A glutamine projecting from a β-strand marks this site on 7,8-dihydroneopterin aldolase from Bacteroidales, between a short helix on one side and neighbouring strands and a long loop on the other. The starting design, an 82-residue minibinder, meets this surface with its second and third helices. All structures here are models, and each gain, loss or preservation of binding is computed rather than measured.

The target sequence is: MAMTTKIEVNGLRMQGYHGVFAQETRVGNLFSYDVEVIVPWLDAAGSDDISLTVSYADIVDVVREVNAEPSRLLEHLALRLRQALLGRFGEIEGGRVRVAKLTPPVAGSEMDSAAVVIEW

The starting binder is: MSAEEISKMIKEFLEILYEFRSISEKNEELRVYSRNARRLARYFLDELEDPDISEADQEEILEKVKVIKEFFAELLEKARSQ

This is the structural model for those sequences.
């Protein structure tokens, strides 16, 4: 069986304006992103050539680009992130994204986070 | 902006959040706003403490801090008038 590589970016935090509440759209929330992409084993691992692999820095750039445009629904944000990863990296064979809104300002409910996960 | 001006702005921001937290203990909606704001404030303070932060990034964060400060000052005024 051919080897595969799993590249992970975990706990990537940034402010975003996703949501519909006034505080969310004006002040924002802190978001946490976990991204896992599965690619075939590439000659980059054997040759130390960064041009031959998906780098975690490229994944961070994709997350930043997606995060910069507000989404109303966390589900939509997660879908946009998956689509952006697939559009940027043709070699992805599978993956997982988790988008989490930390300490969301939901009256009547105190919670550490609300999150959506998409696996493919 | 000078280091002294930045320090003063951060101090004023934290004072508003502290006062808001105190008042928010009476109102569950305000409590969740306070908790949310404090997490975001910690995130920005950590970024501002980075010795390699660019002047452009620093200014962007300080502008966001200003907006957040204004929003919570408005909420604080509204809570006091209830």
């Amino acid at each position: 069986m051919a080897m595969t590589t799993k590249i992970e970016v975990n706990g990537l935090r940034m402010q975003g304006y996703h949501g519909v509440f006034a505080q969310e759209t004006r002040v924002g929330n802190l978001f946490s992103y976990d991204v896992e992409v599965i690619v075939p084993w590439l000659d980059a691992a054997g040759s130390d050539d960064i041009s031959l692999t998906v780098s975690y820095a490229d994944i961070v750039d994709v997350v930043r680009e997606v995060n910069a445009e507000p989404s109303r629904l966390l589900e939509h944000l997660a879908l946009r992130l998956r689509q952006a990863l697939l559009g940027r990296f043709g070699e992805i064979e599978g993956g997982r994204v988790r988008v989490a809104k930390l300490t969301p300002p939901v009256a009547g409910s105190e919670m550490d986070s609300a999150a959506v996960v998409i696996e493919w | 902006m000078s280091a002294e001006e930045i320090s003063k702005m951060i101090k004023e921001f934290l004072e508003i959040l502290y006062e808001f937290r105190s008042i928010s203990e009476k109102n569950e909606e305000l409590r969740v706003y306070s908790r949310n704001a404090r997490r975001l404030a910690r995130y920005f303070l950590d970024e501002l403490e980075d010795p390699d932060i660019s002047e452009a990034d620093q200014e962007e964060i300080l502008e966001k801090v200003k907006v957040i400060k204004e929003f919570f000052a408005e909420l604080l005024e509204k809570a006091r008038s209830q």

Each round edits the template, the best design so far, and is compared with it.

The first round makes p.Phe44Ser in the binder's second helix, where the phenylalanine rests against that glutamine, target Gln15. The edit is predicted to weaken binding greatly. Serine keeps no steady contact, probably because it is too short to reach, and binder Arg35 loses its salt bridge to target Asp112.

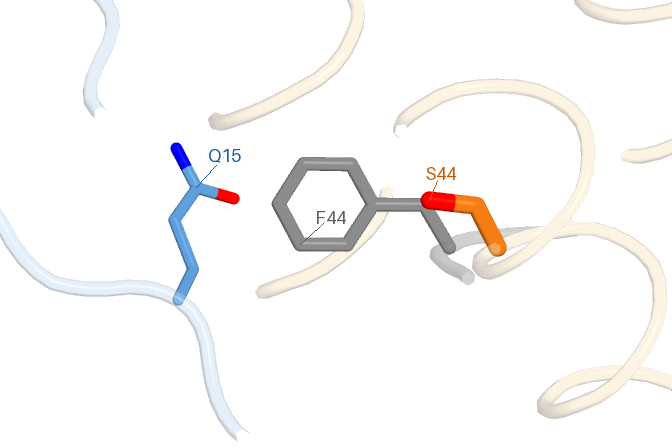
The p.Phe44Ser edit beside target Gln15, with the old side chain gray, the new one orange and target residues blue. The close-ups each come from a single predicted structure, whose polar contacts are dashed; only those that persist from model to model count as bonds in the text.

Round 2 combines p.Arg39Tyr with p.Phe44Leu. The arginine lies against target Leu30 and Leu102 and hydrogen-bonds to Thr103, close to the like charge of Arg13; the phenylalanine covers Gln15. Predicted binding is essentially unchanged, so the template stays. Tyrosine touches only Thr103, and leucine merely grazes Gln15. Relief of charge repulsion may offset the lost contacts, though the two effects cannot be separated.

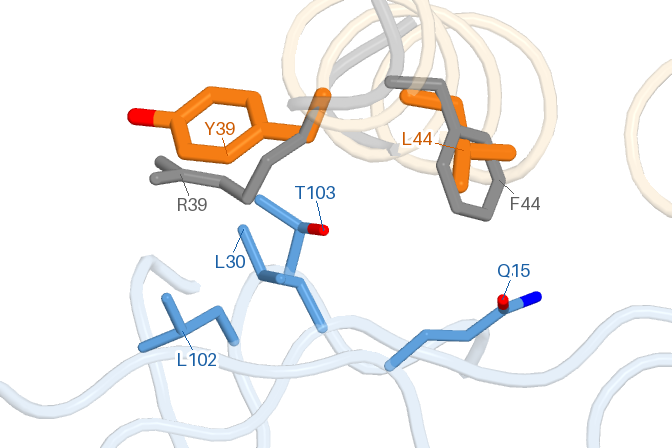
The p.Arg39Tyr and p.Phe44Leu edits with target Gln15, Leu30, Leu102 and Thr103.

Round 3 turns to the third helix with p.Lys64Gly and p.Phe71Ser. The lysine hydrogen-bonds to target Gln15, while the phenylalanine lies across Gln23, Arg26 and Val27 of the target's short helix. Predicted affinity is much lower, and no reliable binding arrangement emerges. Both edits strip away contact surface, and glycine also favors helices poorly, so either could be responsible.

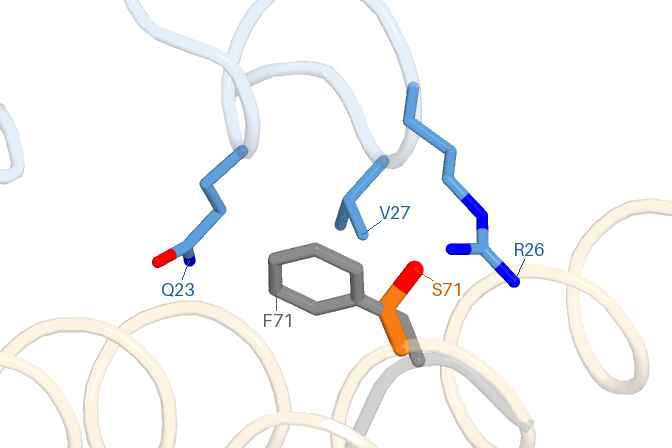
The p.Phe71Ser edit, overlaid on the template's pose, with target Gln23, Arg26 and Val27.

In round 4, p.Leu40Lys replaces a second-helix leucine nestled among target Gln15, Val27, Asn29 and Leu30. The variant is a far poorer predicted binder. It cannot be placed with confidence, plausibly because this partly nonpolar spot offers no acidic partner for a buried positive charge.

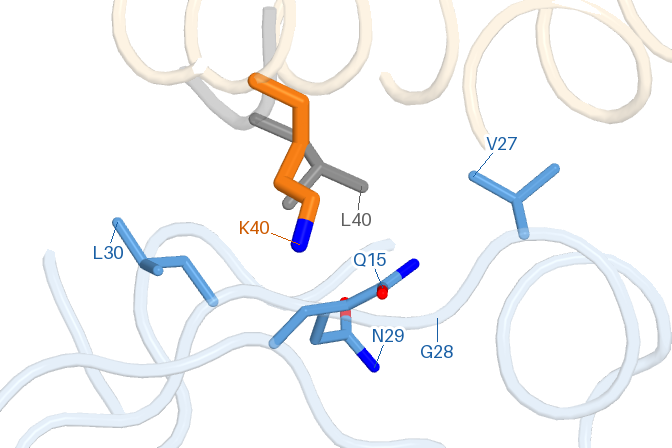
The p.Leu40Lys edit, overlaid on the template's pose, with target Gln15, Val27, Asn29 and Leu30.

Round 5 changes the same enclosed leucine with p.Leu40Trp. This is predicted to diminish binding sharply. Tryptophan contacts target Gln23, Val27 and Asn29, but the binder shifts, and its Arg35 loses hold of target Thr103 and the Met111 backbone. The indole ring appears too bulky for the space.

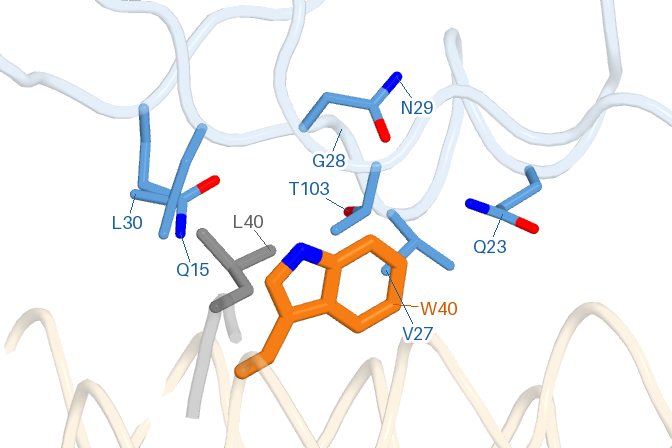
The p.Leu40Trp edit among target Gln15, Gln23, Val27, Asn29 and Leu30.

Round 6 introduces p.Asn36Tyr one turn earlier, where asparagine hydrogen-bonds to target Gln23, Asn29 and the Thr103 backbone. Predicted affinity stays about level, and the edit is not kept. Tyrosine settles against Gln23, Asn29 and Pro105 and bonds to the Gly28 backbone, while binder Leu40 loses touch with target Gln15 and Val27. The gains and losses seem to cancel.

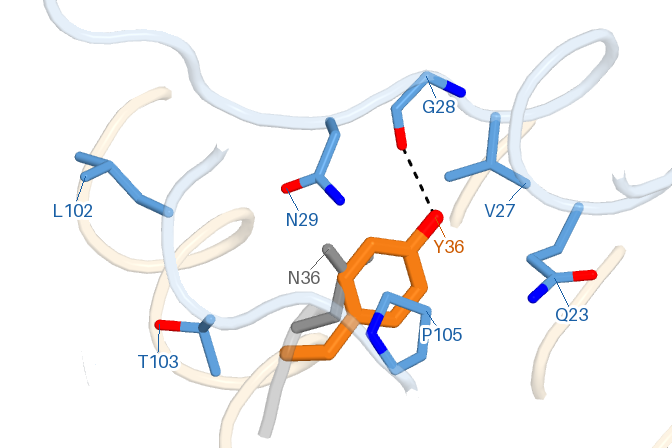
The p.Asn36Tyr edit with target Gln23, Gly28, Asn29, Thr103 and Pro105.

Round 7 makes p.Ile68Pro at a third-helix isoleucine that leans on target Val27. Predicted binding is severely reduced, with no dependable pose. Proline lacks the amide hydrogen that a helix needs, so it probably distorts the helix as well as removing a hydrophobic contact.

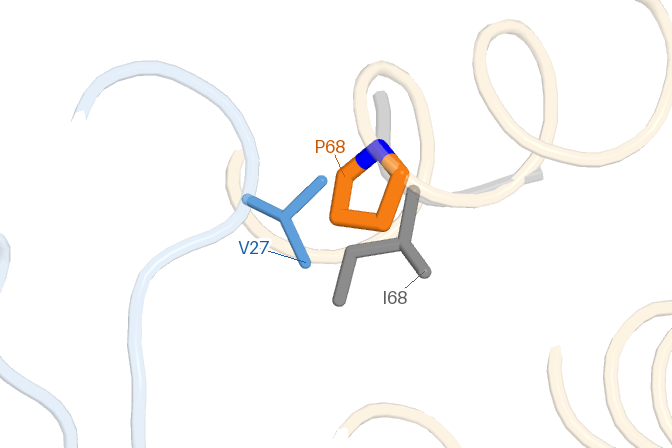
The p.Ile68Pro edit beside target Val27.

In round 8, p.Val67Ile lengthens a neighbouring side chain that only brushes target Arg26. Predicted binding is little changed, and valine stays. Isoleucine makes equally faint contact, suggesting that the added carbon finds nothing to fill.

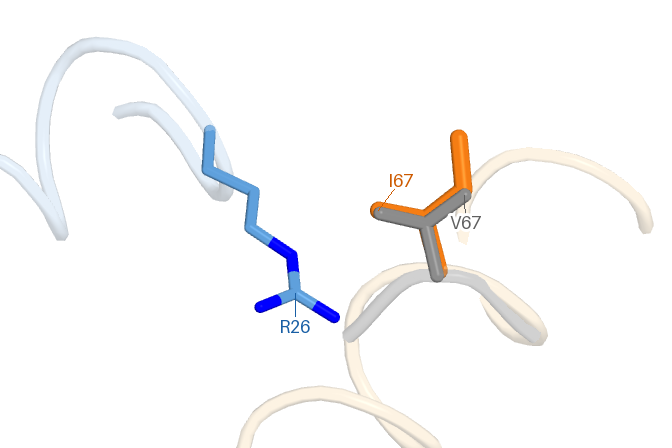
The p.Val67Ile edit beside target Arg26.

Round 9 applies p.Tyr33Arg in the second helix. The tyrosine lies against target Gln23 and Pro105, and its backbone hydrogen-bonds to Gln23. The edit is predicted to weaken binding markedly, and the complex is no longer modelled with confidence. A flexible, charged chain is probably a poor substitute for a flat ring here.

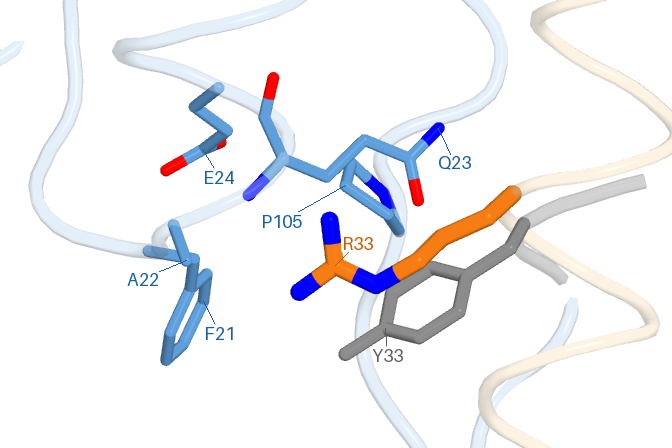
The p.Tyr33Arg edit, overlaid on the template's pose, near target Gln23 and Pro105.

Round 10 pairs p.Phe44Asn with p.Lys64Arg. Both original residues contact target Gln15, the lysine through a hydrogen bond. Together the edits are predicted to boost binding, and the variant becomes the template. Asn44 now supplies a hydrogen bond to Gln15, while Arg64 only skims Gln15 and Tyr17. Elsewhere, binder Asn36 trades its bonds to target Gln23 and Asn29 for one to the Gly28 backbone, and binder Tyr43 and Val67 settle against target Gln15 and Arg26, respectively. Pairing amide with amide is an attractive explanation, but neither edit is tested alone.

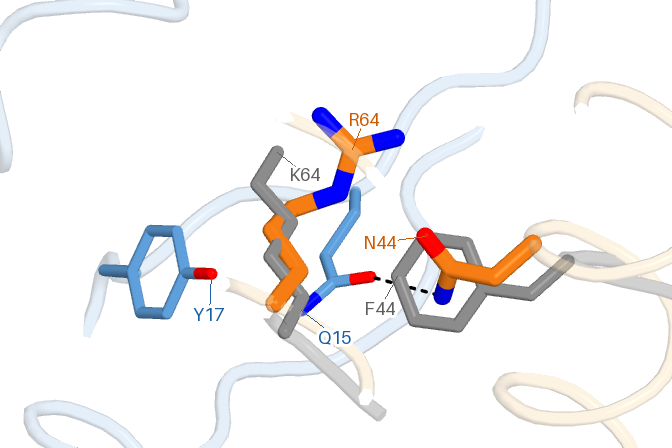
The p.Phe44Asn and p.Lys64Arg edits with target Gln15 and Tyr17.

Round 11 makes p.Asn36Asp, altering the residue that now bonds to the target Gly28 backbone. Predicted affinity is lower. Aspartate makes only glancing contact with Gly28, Asn29 and Thr103. Although similar in shape to asparagine, it cannot donate a hydrogen bond to a backbone carbonyl, which may explain the difference.

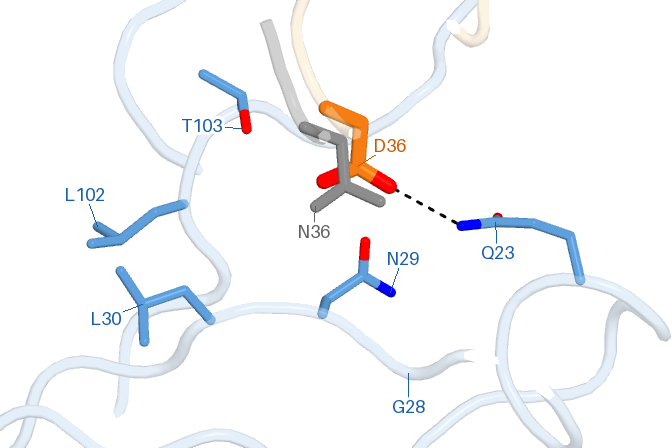
The p.Asn36Asp edit with target Gly28, Asn29 and Thr103.

In round 12, p.Arg64Tyr replaces the arginine lying loosely by target Gln15 and Tyr17. The result is a much poorer predicted binder. Tyrosine nevertheless packs against Gln15 and hydrogen-bonds to the Val27 backbone. Binder Tyr43 loses its contact with target Gln15, so the ring may crowd this corner, but the contacts do not explain so large a drop.

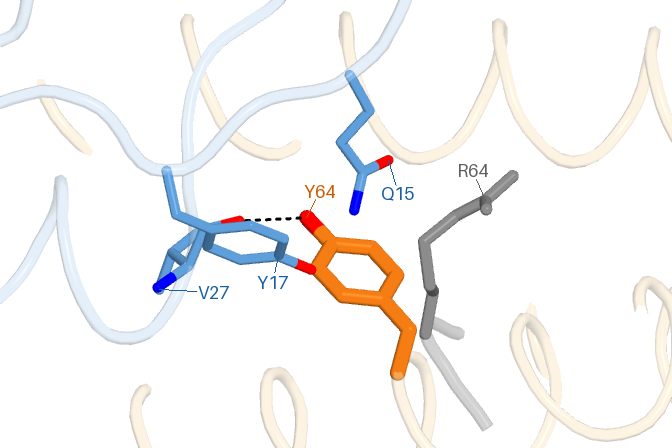
The p.Arg64Tyr edit with target Gln15, Tyr17 and Val27.

Round 13 revisits p.Val67Ile, now that the valine sits against target Arg26. Predicted binding is effectively unchanged, and the template stands. Isoleucine keeps the same contact, so either branched side chain appears to serve.

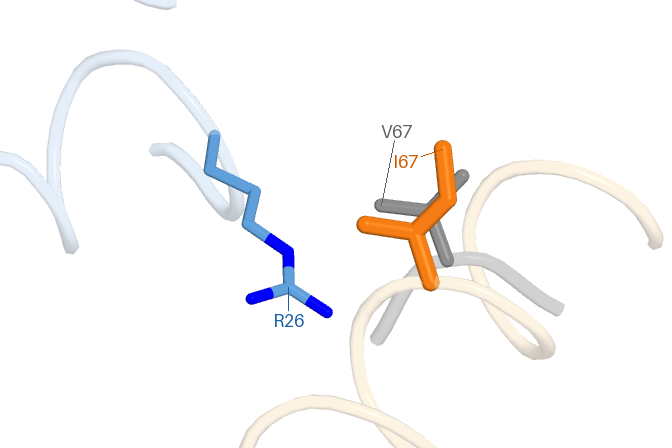
The p.Val67Ile edit on the updated template, beside target Arg26.

Round 14 introduces p.Leu40Ser, where the leucine now touches target Gln15, Asn29 and Leu30. Predicted affinity is about the same, and leucine is retained. Serine hydrogen-bonds to Gln15 and the Val27 backbone, which may compensate for the lost packing. Set beside lysine and tryptophan on the earlier template, this suggests that the position accepts a small polar group more readily than charge or bulk.

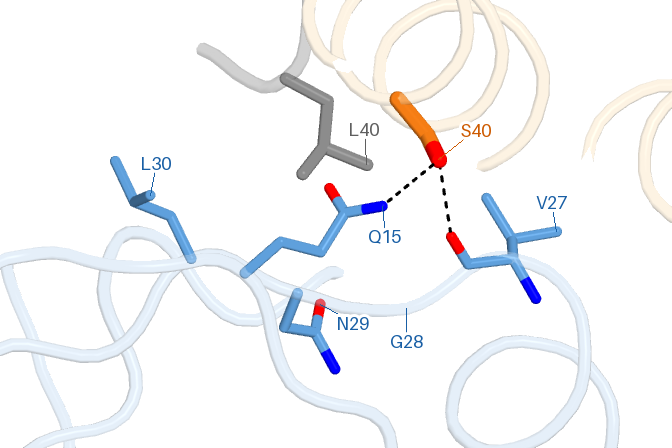
The p.Leu40Ser edit with target Gln15, Val27, Asn29 and Leu30.

Round 15 combines p.Tyr43Gln with p.Arg64Trp. The tyrosine spans target Met14, Gln15 and Leu30, whereas the arginine hardly reaches Gln15 and Tyr17. Predicted binding is greatly reduced, and no convincing pose is found. Losing the ring that covers the strands could be costly, but tryptophan may also repeat the difficulty seen with tyrosine at position 64.

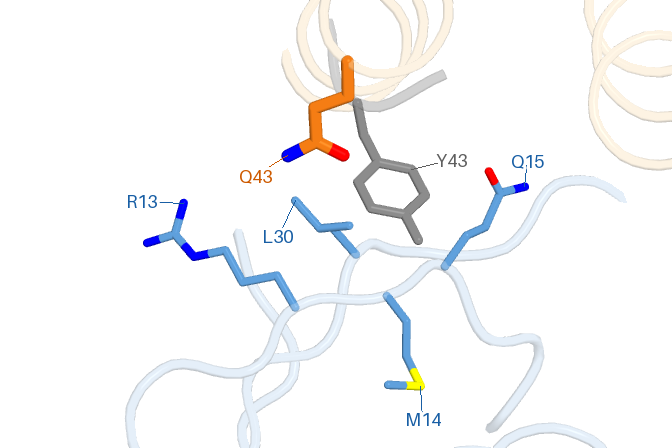
The p.Tyr43Gln edit, overlaid on the template's pose, with target Arg13, Met14, Gln15 and Leu30.

Round 16 brings together p.Arg35Thr and p.Phe72Leu. The arginine contacts target Thr103 and forms a salt bridge with Asp112; the phenylalanine is just within reach of Val27. The pair leaves predicted binding roughly as it was and is not carried forward. Threonine keeps the Thr103 contact, and leucine makes no lasting one. The salt bridge seems dispensable in this combination, perhaps because water competes for it.

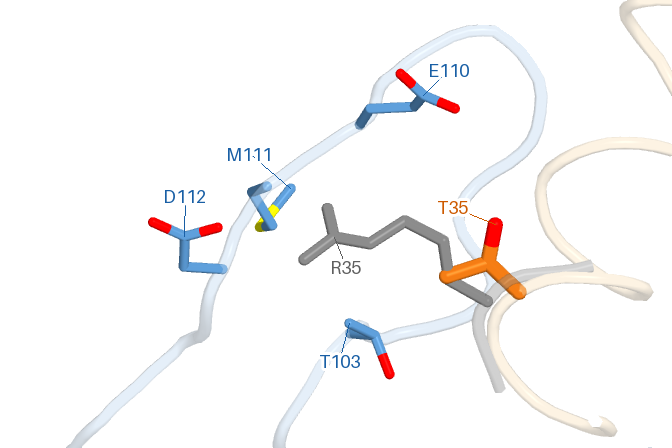
The p.Arg35Thr edit with target Thr103, Glu110 and Asp112.

In round 17, p.Asn36Glu replaces the asparagine bonded to the target Gly28 backbone. The edit is predicted to diminish binding. Glutamate only grazes Gln23, Gly28, Asn29, Thr103 and Pro105. Since both acids lose ground, while tyrosine was tolerated on the earlier template, the position probably prefers a neutral hydrogen-bond donor.

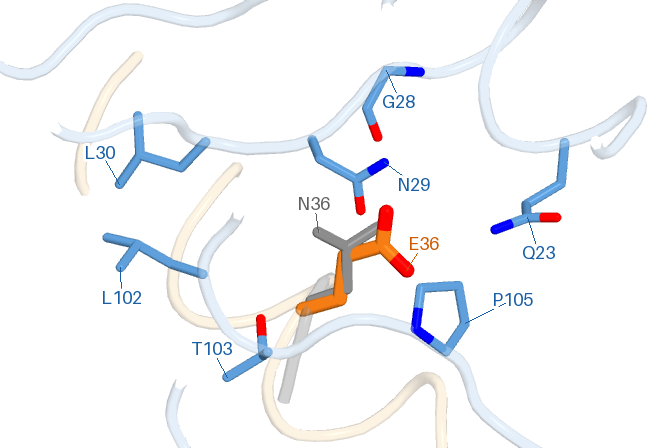
The p.Asn36Glu edit with target Gln23, Gly28, Asn29, Thr103 and Pro105.

Round 18 makes p.Glu19Ala in the first helix, at a residue with no persistent target contact. Predicted binding is improved, and the edit is kept. Alanine also stays clear of the target, yet binder Arg35 gains a salt bridge to target Glu110, and binder Tyr33 moves from target Pro105 to Val27. The effect is presumably indirect, perhaps through alanine's preference for helices or the removal of a charge; the contacts do not establish the cause.

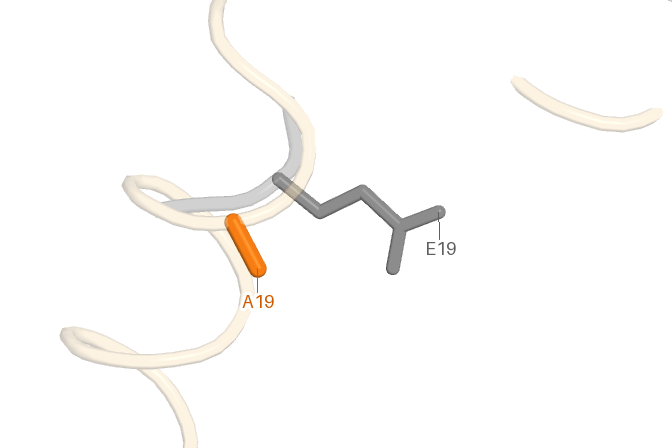
The p.Glu19Ala edit, with the previous binder overlaid on the new pose and no target residue near enough to draw.

The best design therefore carries p.Glu19Ala, p.Phe44Asn and p.Lys64Arg. It is a far better predicted binder than the starting design, and its interface is modelled with confidence.

Its sequence is: MSAEEISKMIKEFLEILYAFRSISEKNEELRVYSRNARRLARYNLDELEDPDISEADQEEILERVKVIKEFFAELLEKARSQ

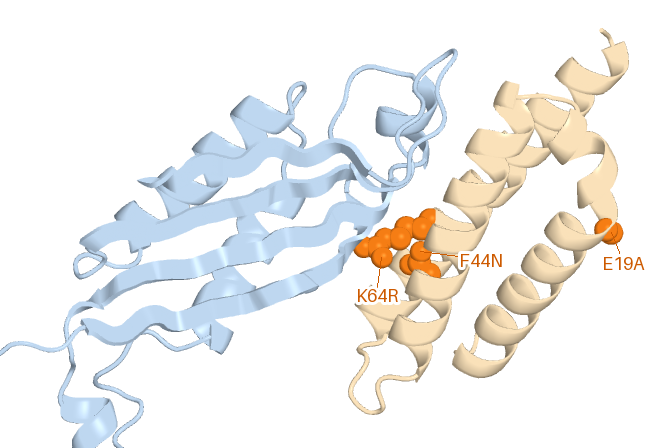
The final complex, with the target pale blue, the binder pale orange and the side chains that differ from the start shown as orange spheres.

For this target, the predictions favor a second helix that carries an aromatic ring at position 33 against target Gln23, a neutral hydrogen-bond donor at 36 by the Gly28 backbone, and a modest, uncharged side chain at 40. Binder Tyr43 covers the strands at target Met14, Gln15 and Leu30, and Asn44, accompanied by Arg64, bonds to target Gln15. On the third helix, nonpolar residues at 67, 68 and 71 cover target Arg26 and Val27, although the support for Phe71, like that for Tyr43, comes from paired edits.

Complementary charges flank this core, with binder Arg31 and Arg35 facing target Glu110 and Asp112, and binder Glu70 and Glu74 facing target Arg26. Positions 35, 39 and 67 appear to allow some latitude, and alanine is favored over glutamate at 19, away from the interface. The predictions disfavor arginine at 33, acids at 36, lysine or tryptophan at 40, serine at 44, aromatic rings at 64 and proline at 68.